# Design review: a nanobody against co-chaperonin GroES

The target is a viral co-chaperonin, GroES: MQDLFSPIGDKLICLPVDQEEMSSGGIYLPDVDDKKSLKARVVATGKGFWAGTDMFIATTLKPGDVILYQRFSAQTIEYDGEEYHVIQERDVISKLNEKDGEK

The starting nanobody, numbered sequentially along its chain: QWQLVESGGGLVQAGGSLRLSCTASGFTDRIPIMGWYRQTAGNEREWVALITRRGNTMYADSVKGRFTISRDNAKNTVYLQMNSLKPEDTAVYYCTALIRRPTGRYREYWGQGTPVTVSS

All structures and binding effects described here, however plausible, are predictions and not measurements.

## 1. Positions 33 and 58

This mutant has glutamate in place of Ile33 in CDR1 and tryptophan in place of Met58 in CDR2. The isoleucine rests on target Leu15 and Glu82, the methionine on Val43. The pair is predicted to be strongly deleterious, so the starting design remains the parent. No reliable pose emerges, leaving repulsion from Glu82 and crowding by tryptophan as conjectures.

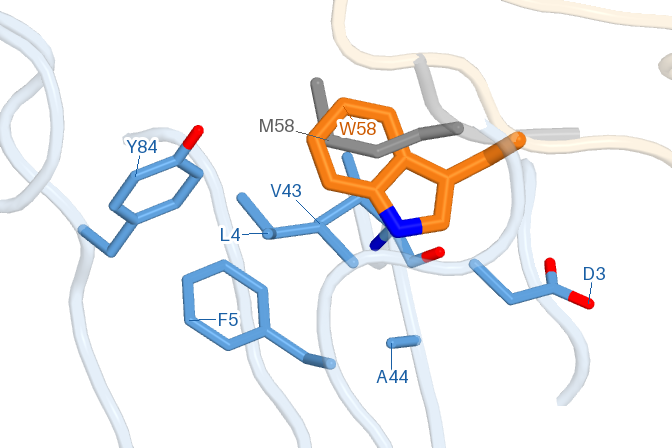
Tryptophan in place of Met58 near target Phe5 and Val43, with the old side chain gray, the new one orange and target residues blue. Only one of the repeated predictions is pictured each time, with dashes for its possible hydrogen bonds; the text goes by what most predictions agree on, which may be fewer bonds.

## 2. Position 50

Valine goes in place of Leu50, a CDR2 residue that grazes target Leu15 and Val43. The swap is predicted to be neutral and is not kept. Valine makes no consistent target contact, but there was probably little to lose.

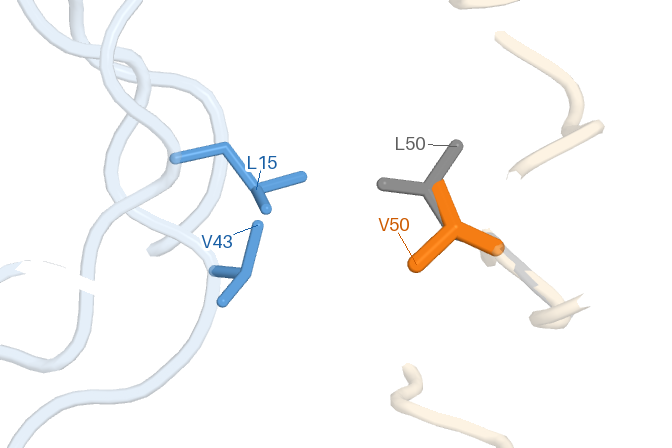
Valine in place of Leu50, beside target Leu15 and Val43.

## 3. Position 56

CDR2 receives glycine in place of Asn56, which lies against target Leu4 and hydrogen-bonds to Asp80. The calculation strongly favors this mutant, and it becomes the parent. Glycine itself makes little contact, but binder Leu50 now meets target Val43, binder Met58 reaches target Leu4, and framework Glu44 pairs with target Lys95. Losing the side chain, or gaining backbone freedom, may let the neighbors settle closer.

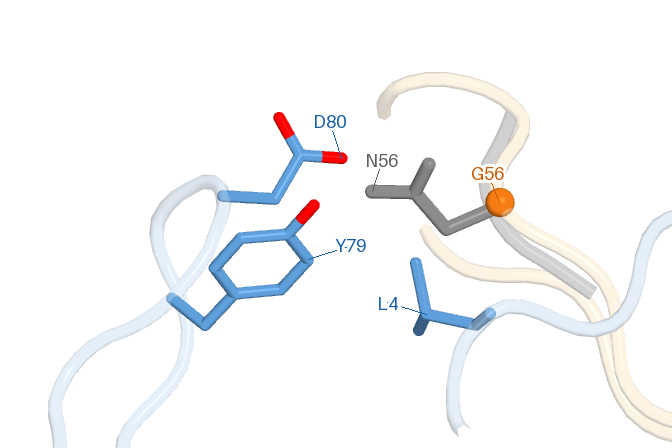
Glycine in place of Asn56, beside target Leu4, Tyr79 and Asp80.

## 4. Positions 58 and 105

Tryptophan in place of Met58 is combined with isoleucine in place of Arg105 in CDR3. The methionine touches target Asp3, Leu4, Phe5 and Ala44; the arginine lies along target Pro16 to Asp18, near the like-charged Arg71. By the score, the mutant is inferior. Isoleucine keeps the arginine's packing partners, while tryptophan adds target Ile13, Val43 and a hydrogen bond to Tyr84. The contacts recently gained by binder Glu44 and Leu50 disappear, which may outweigh these additions.

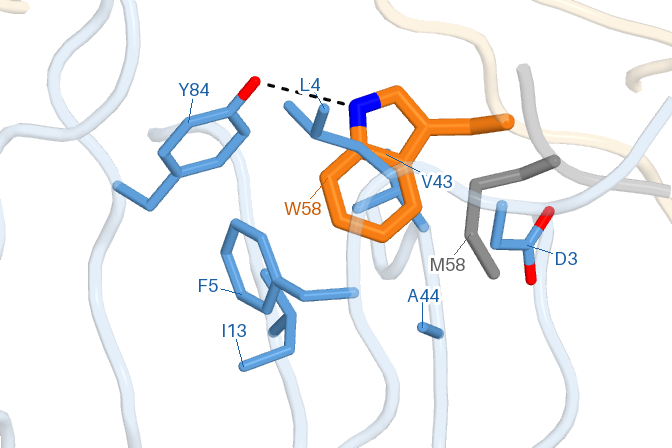
Tryptophan in place of Met58, among target Phe5, Ile13, Val43 and Tyr84.

## 5. Position 58

Tryptophan in place of Met58 now comes alone, at the site against target Asp3 to Phe5 and Ala44. It is disfavored by the calculation. The ring reaches target Val43 and Tyr84, but the same Glu44 and Leu50 contacts are lost from the binder. Its bulk probably disturbs the surrounding fit.

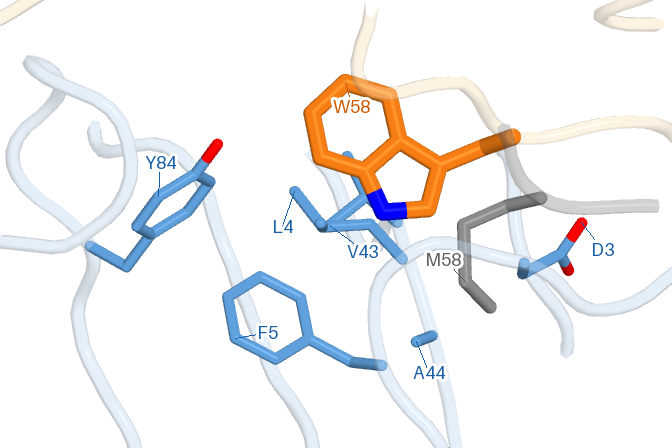
Tryptophan in place of Met58, among target Leu4, Phe5, Val43 and Tyr84.

## 6. Positions 56 and 57

This mutant carries valine in place of Gly56 and serine in place of Thr57. The glycine skims target Leu4 and Asp80, and the threonine shares a backbone hydrogen bond with Leu4. The result is far inferior by the score. The nanobody shifts, with valine against Leu4 and serine bonding instead to the backbone of target Met1. A side chain at 56 may obstruct the backbone pairing, though neither swap is tested alone.

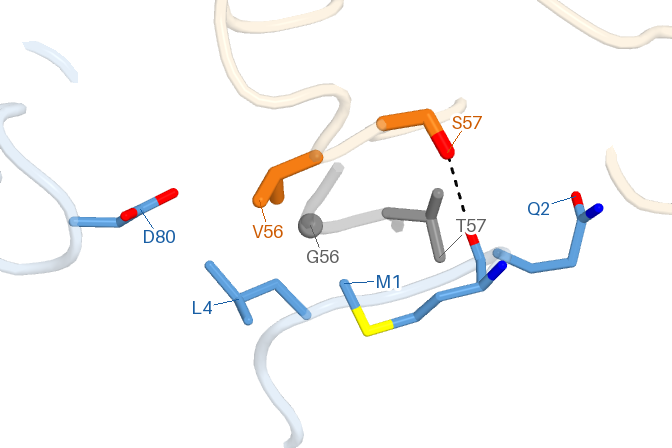
Valine in place of Gly56 and serine in place of Thr57, near target Met1, Leu4 and Asp80.

## 7. Position 54

Leucine stands in place of Arg54, which leans on target Asp80 from CDR2. The calculation has no clear preference, and the parent stays. Leucine touches the same aspartate, suggesting that this contact needs no positive charge.

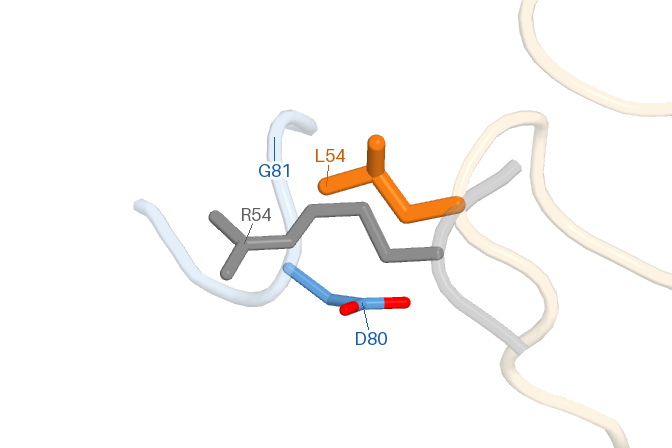
Leucine in place of Arg54, beside target Asp80 and Gly81.

## 8. Positions 100 and 105

CDR3 takes histidine in place of Arg100, which forms a salt bridge with target Glu83, and tryptophan in place of Arg105, which covers target Pro16 to Asp18. Together they are strongly disfavored by the calculation. Histidine hardly reaches Glu83, while tryptophan exchanges target Asp18 for Leu38. The lost salt bridge is a likely cost, although the large ring may contribute.

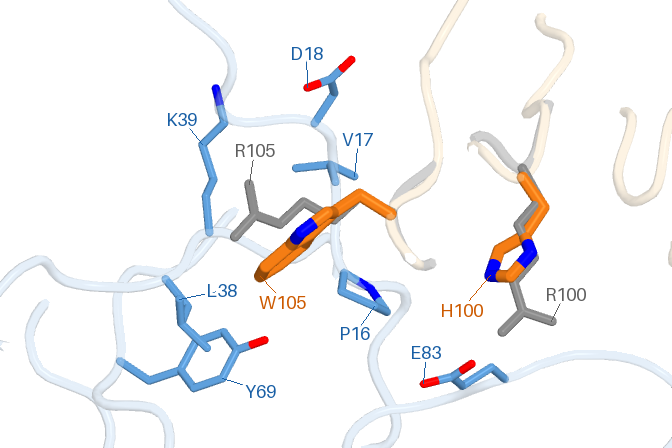
Histidine in place of Arg100 and tryptophan in place of Arg105, with target Pro16, Val17, Leu38 and Glu83.

## 9. Positions 104 and 107

The swaps, both in CDR3, are alanine in place of Gly104, which brushes target Pro16, and isoleucine in place of Arg107, a salt-bridge partner of target Asp18. Their predicted effect is deleterious. Alanine adds little, and isoleucine lies along target Asp18 to Glu20. Although binder Arg105 takes up a bridge to Asp18, a nonpolar side chain probably suits this acidic stretch poorly.

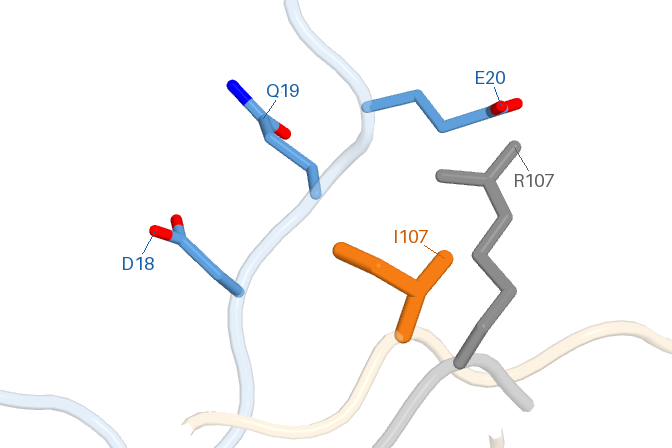
Isoleucine in place of Arg107, beside target Asp18, Gln19 and Glu20.

## 10. Position 53

Serine goes in place of Arg53, which forms a salt bridge from CDR2 to target Glu82. The mutant is level with the parent by the score and is not kept. Serine scarcely meets Glu82, so the bridge seems to add little, perhaps because water competes for both charges.

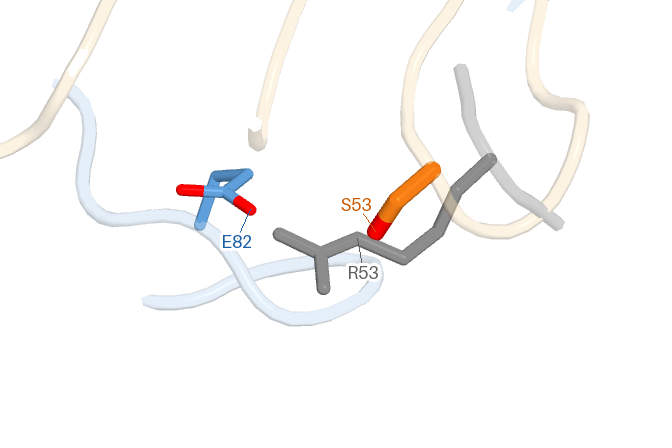
Serine in place of Arg53, beside target Glu82.

## 11. Positions 52 and 57

CDR2 has valine in place of both Thr52 and Thr57. The first lightly touches target Leu4, Asp80 and Tyr84; the second pairs with the Leu4 backbone. The prediction is neutral, leaving the parent unchanged. Contact at 52 stays light and the backbone bond at 57 survives, plausibly because valine closely matches threonine in shape.

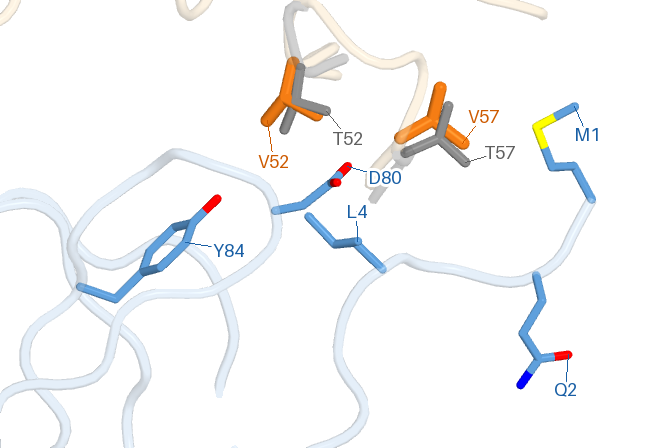
Valine in place of Thr52 and Thr57, near target Leu4, Asp80 and Tyr84.

## 12. Position 52

Histidine sits in place of Thr52, at the fringe of target Leu4, Asp80 and Tyr84. The swap is predicted to be highly deleterious. Histidine presses on Asp80, and binder Leu50 loses target Val43. Since valine is tolerated, the space is probably too tight for a ring.

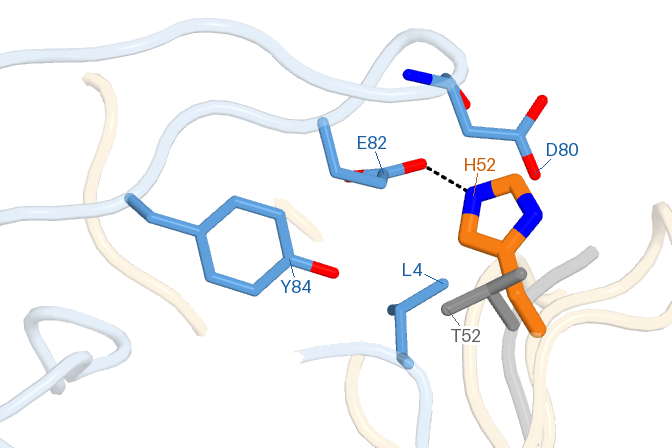
Histidine in place of Thr52, near target Leu4, Asp80, Glu82 and Tyr84.

## 13. Position 58

This mutant has valine in place of Met58, which spans target Asp3 to Phe5 and Ala44. The calculation disfavors it. Valine contacts only target Val43 and appears too short to reach methionine's partners.

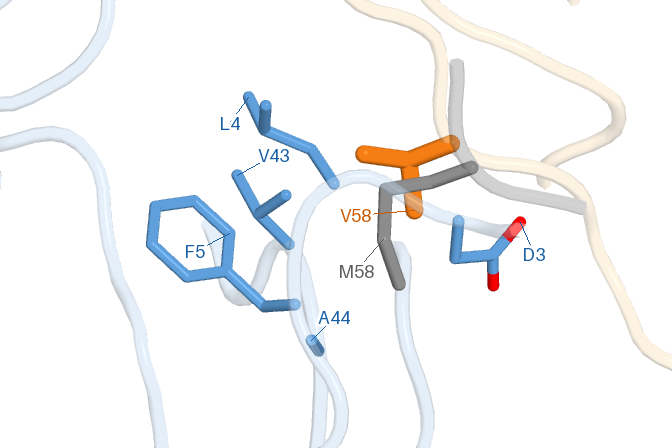
Valine in place of Met58, near target Leu4, Phe5, Val43 and Ala44.

## 14. Position 106

CDR3 receives asparagine in place of Tyr106, which covers target Leu15, hydrogen-bonds to Glu82 and pairs with the backbone of Pro16 and Asp18. The predicted effect is neutral, and tyrosine stays. Asparagine retains the backbone pairing and adds a bond to the Pro16 backbone, so the main chain may matter more than the ring.

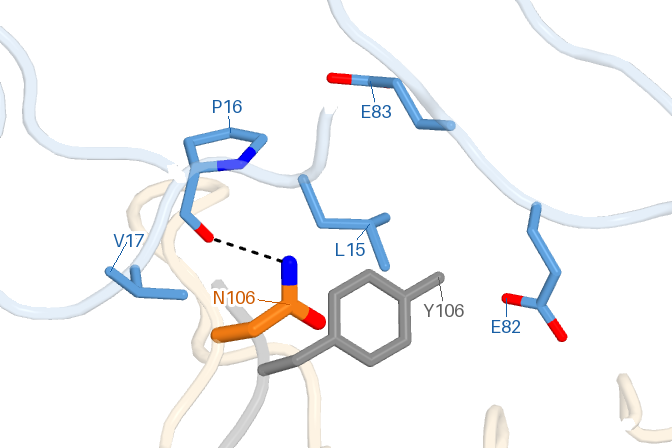
Asparagine in place of Tyr106, near target Leu15, Pro16 and Glu82.

## 15. Position 54

Tyrosine goes in place of Arg54, which rests against target Asp80. By the score the two are comparable, so the parent stands. The ring covers target Asp80 and Gly81; as with leucine, side-chain identity seems to matter little here.

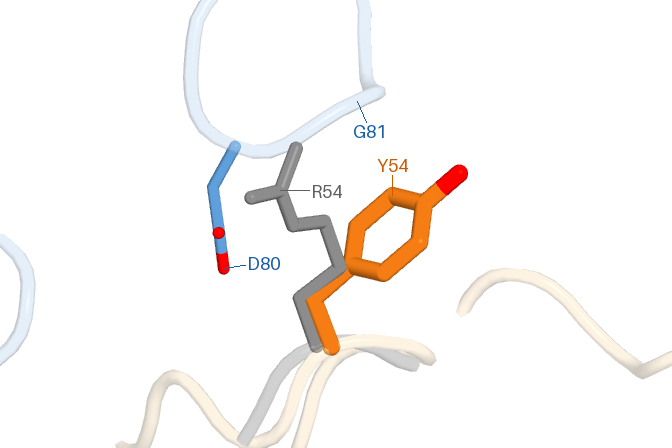
Tyrosine in place of Arg54, beside target Asp80 and Gly81.

## 16. Positions 32 and 108

Tyrosine appears in place of both Pro32 in CDR1 and Glu108 in CDR3. The proline grazes target Glu82, while the glutamate touches target Val17 and forms a salt bridge with Arg41. The calculation strongly disfavors the pair. Binder Tyr32 meets Glu82, and binder Tyr108 gains backbone bonds to target Gln19 and Glu21. However, the salt bridges to target Arg41 and Glu83 are lost, probably costing more than the new contacts supply.

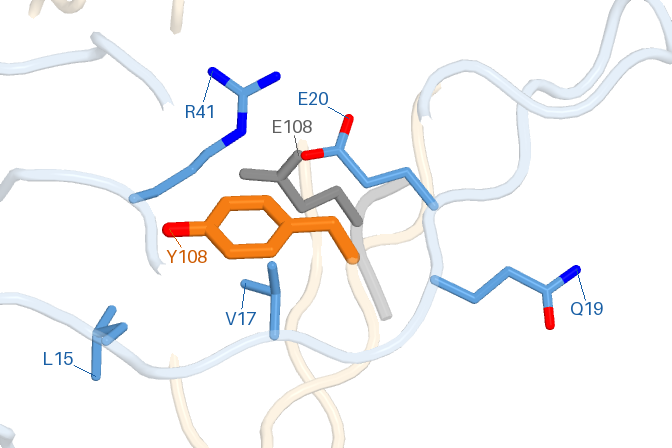
Tyrosine in place of Glu108, near target Val17, Gln19, Glu20 and Arg41.

## 17. Positions 58 and 105

Glutamine in place of Met58 accompanies leucine in place of Arg105. The methionine touches target Asp3 to Phe5 and Ala44; the arginine follows target Pro16 to Asp18, close to Arg71. The combination is predicted to be beneficial and becomes the parent. Glutamine packs against target Asp3, Phe5 and Val43 and hydrogen-bonds to the backbone of Leu4 and Phe5. Leucine preserves the packing at 105 without a positive charge near Arg71. Either change could explain the gain.

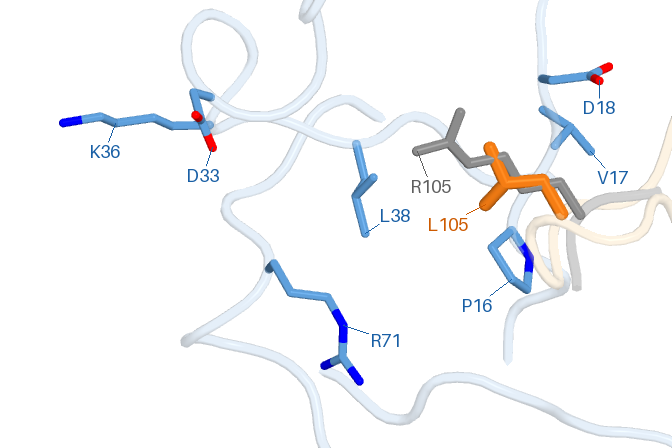
Leucine in place of Arg105, near target Pro16, Val17, Asp18 and Arg71.

## 18. Position 58

Glycine goes in place of Gln58, which touches target Asp3, Phe5 and Val43 and bonds to the Leu4 and Phe5 backbone. This mutant is inferior by the score. The pose moves, leaving glycine in faint contact with target Met1 and Gln2. The glutamine side chain likely helps hold CDR2 in register.

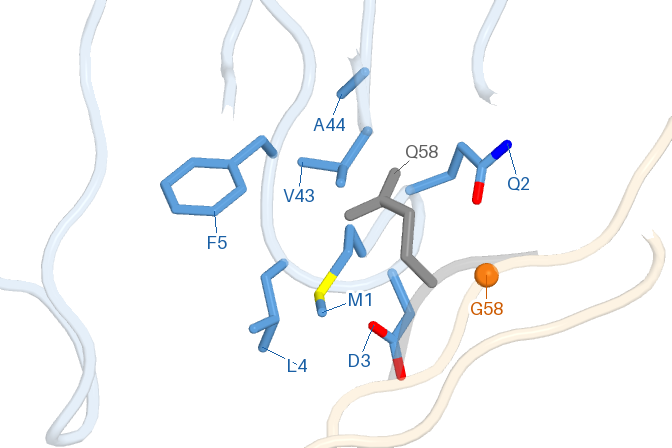
Glycine in place of Gln58, near target Met1 to Phe5 and Val43.

## The resulting design and what the target wants

The best design is mutant 17, far superior to the start by the score. It carries glycine in place of Asn56, glutamine in place of Met58 and leucine in place of Arg105.

Its sequence: QWQLVESGGGLVQAGGSLRLSCTASGFTDRIPIMGWYRQTAGNEREWVALITRRGGTQYADSVKGRFTISRDNAKNTVYLQMNSLKPEDTAVYYCTALIRRPTGLYREYWGQGTPVTVSS

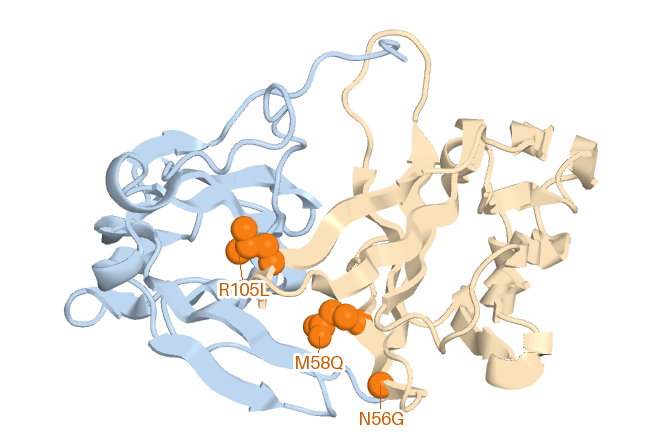
The final complex, with the target pale blue, the binder pale orange and side chains that differ from the start as orange spheres.

The predictions favor a CDR2 that fits closely against the target's N-terminal segment: glycine at 56, a small residue at 52, backbone pairing at 57, and a long, slender side chain at 58. Glutamine there does best, in combination with leucine at 105.

In CDR3, they favor backbone pairing from 106 to target Pro16 and Asp18. They also support keeping binder Arg100, Arg107 and Glu108 opposite target Glu83, Asp18 and Arg41, respectively, though that evidence comes from double mutants. Binder positions 53 and 54 tolerate the swaps tried, as does the side chain at 106.

The calculations argue against rings at 52 or 58, short residues at 58, and giving up the CDR3 salt bridges for extra packing.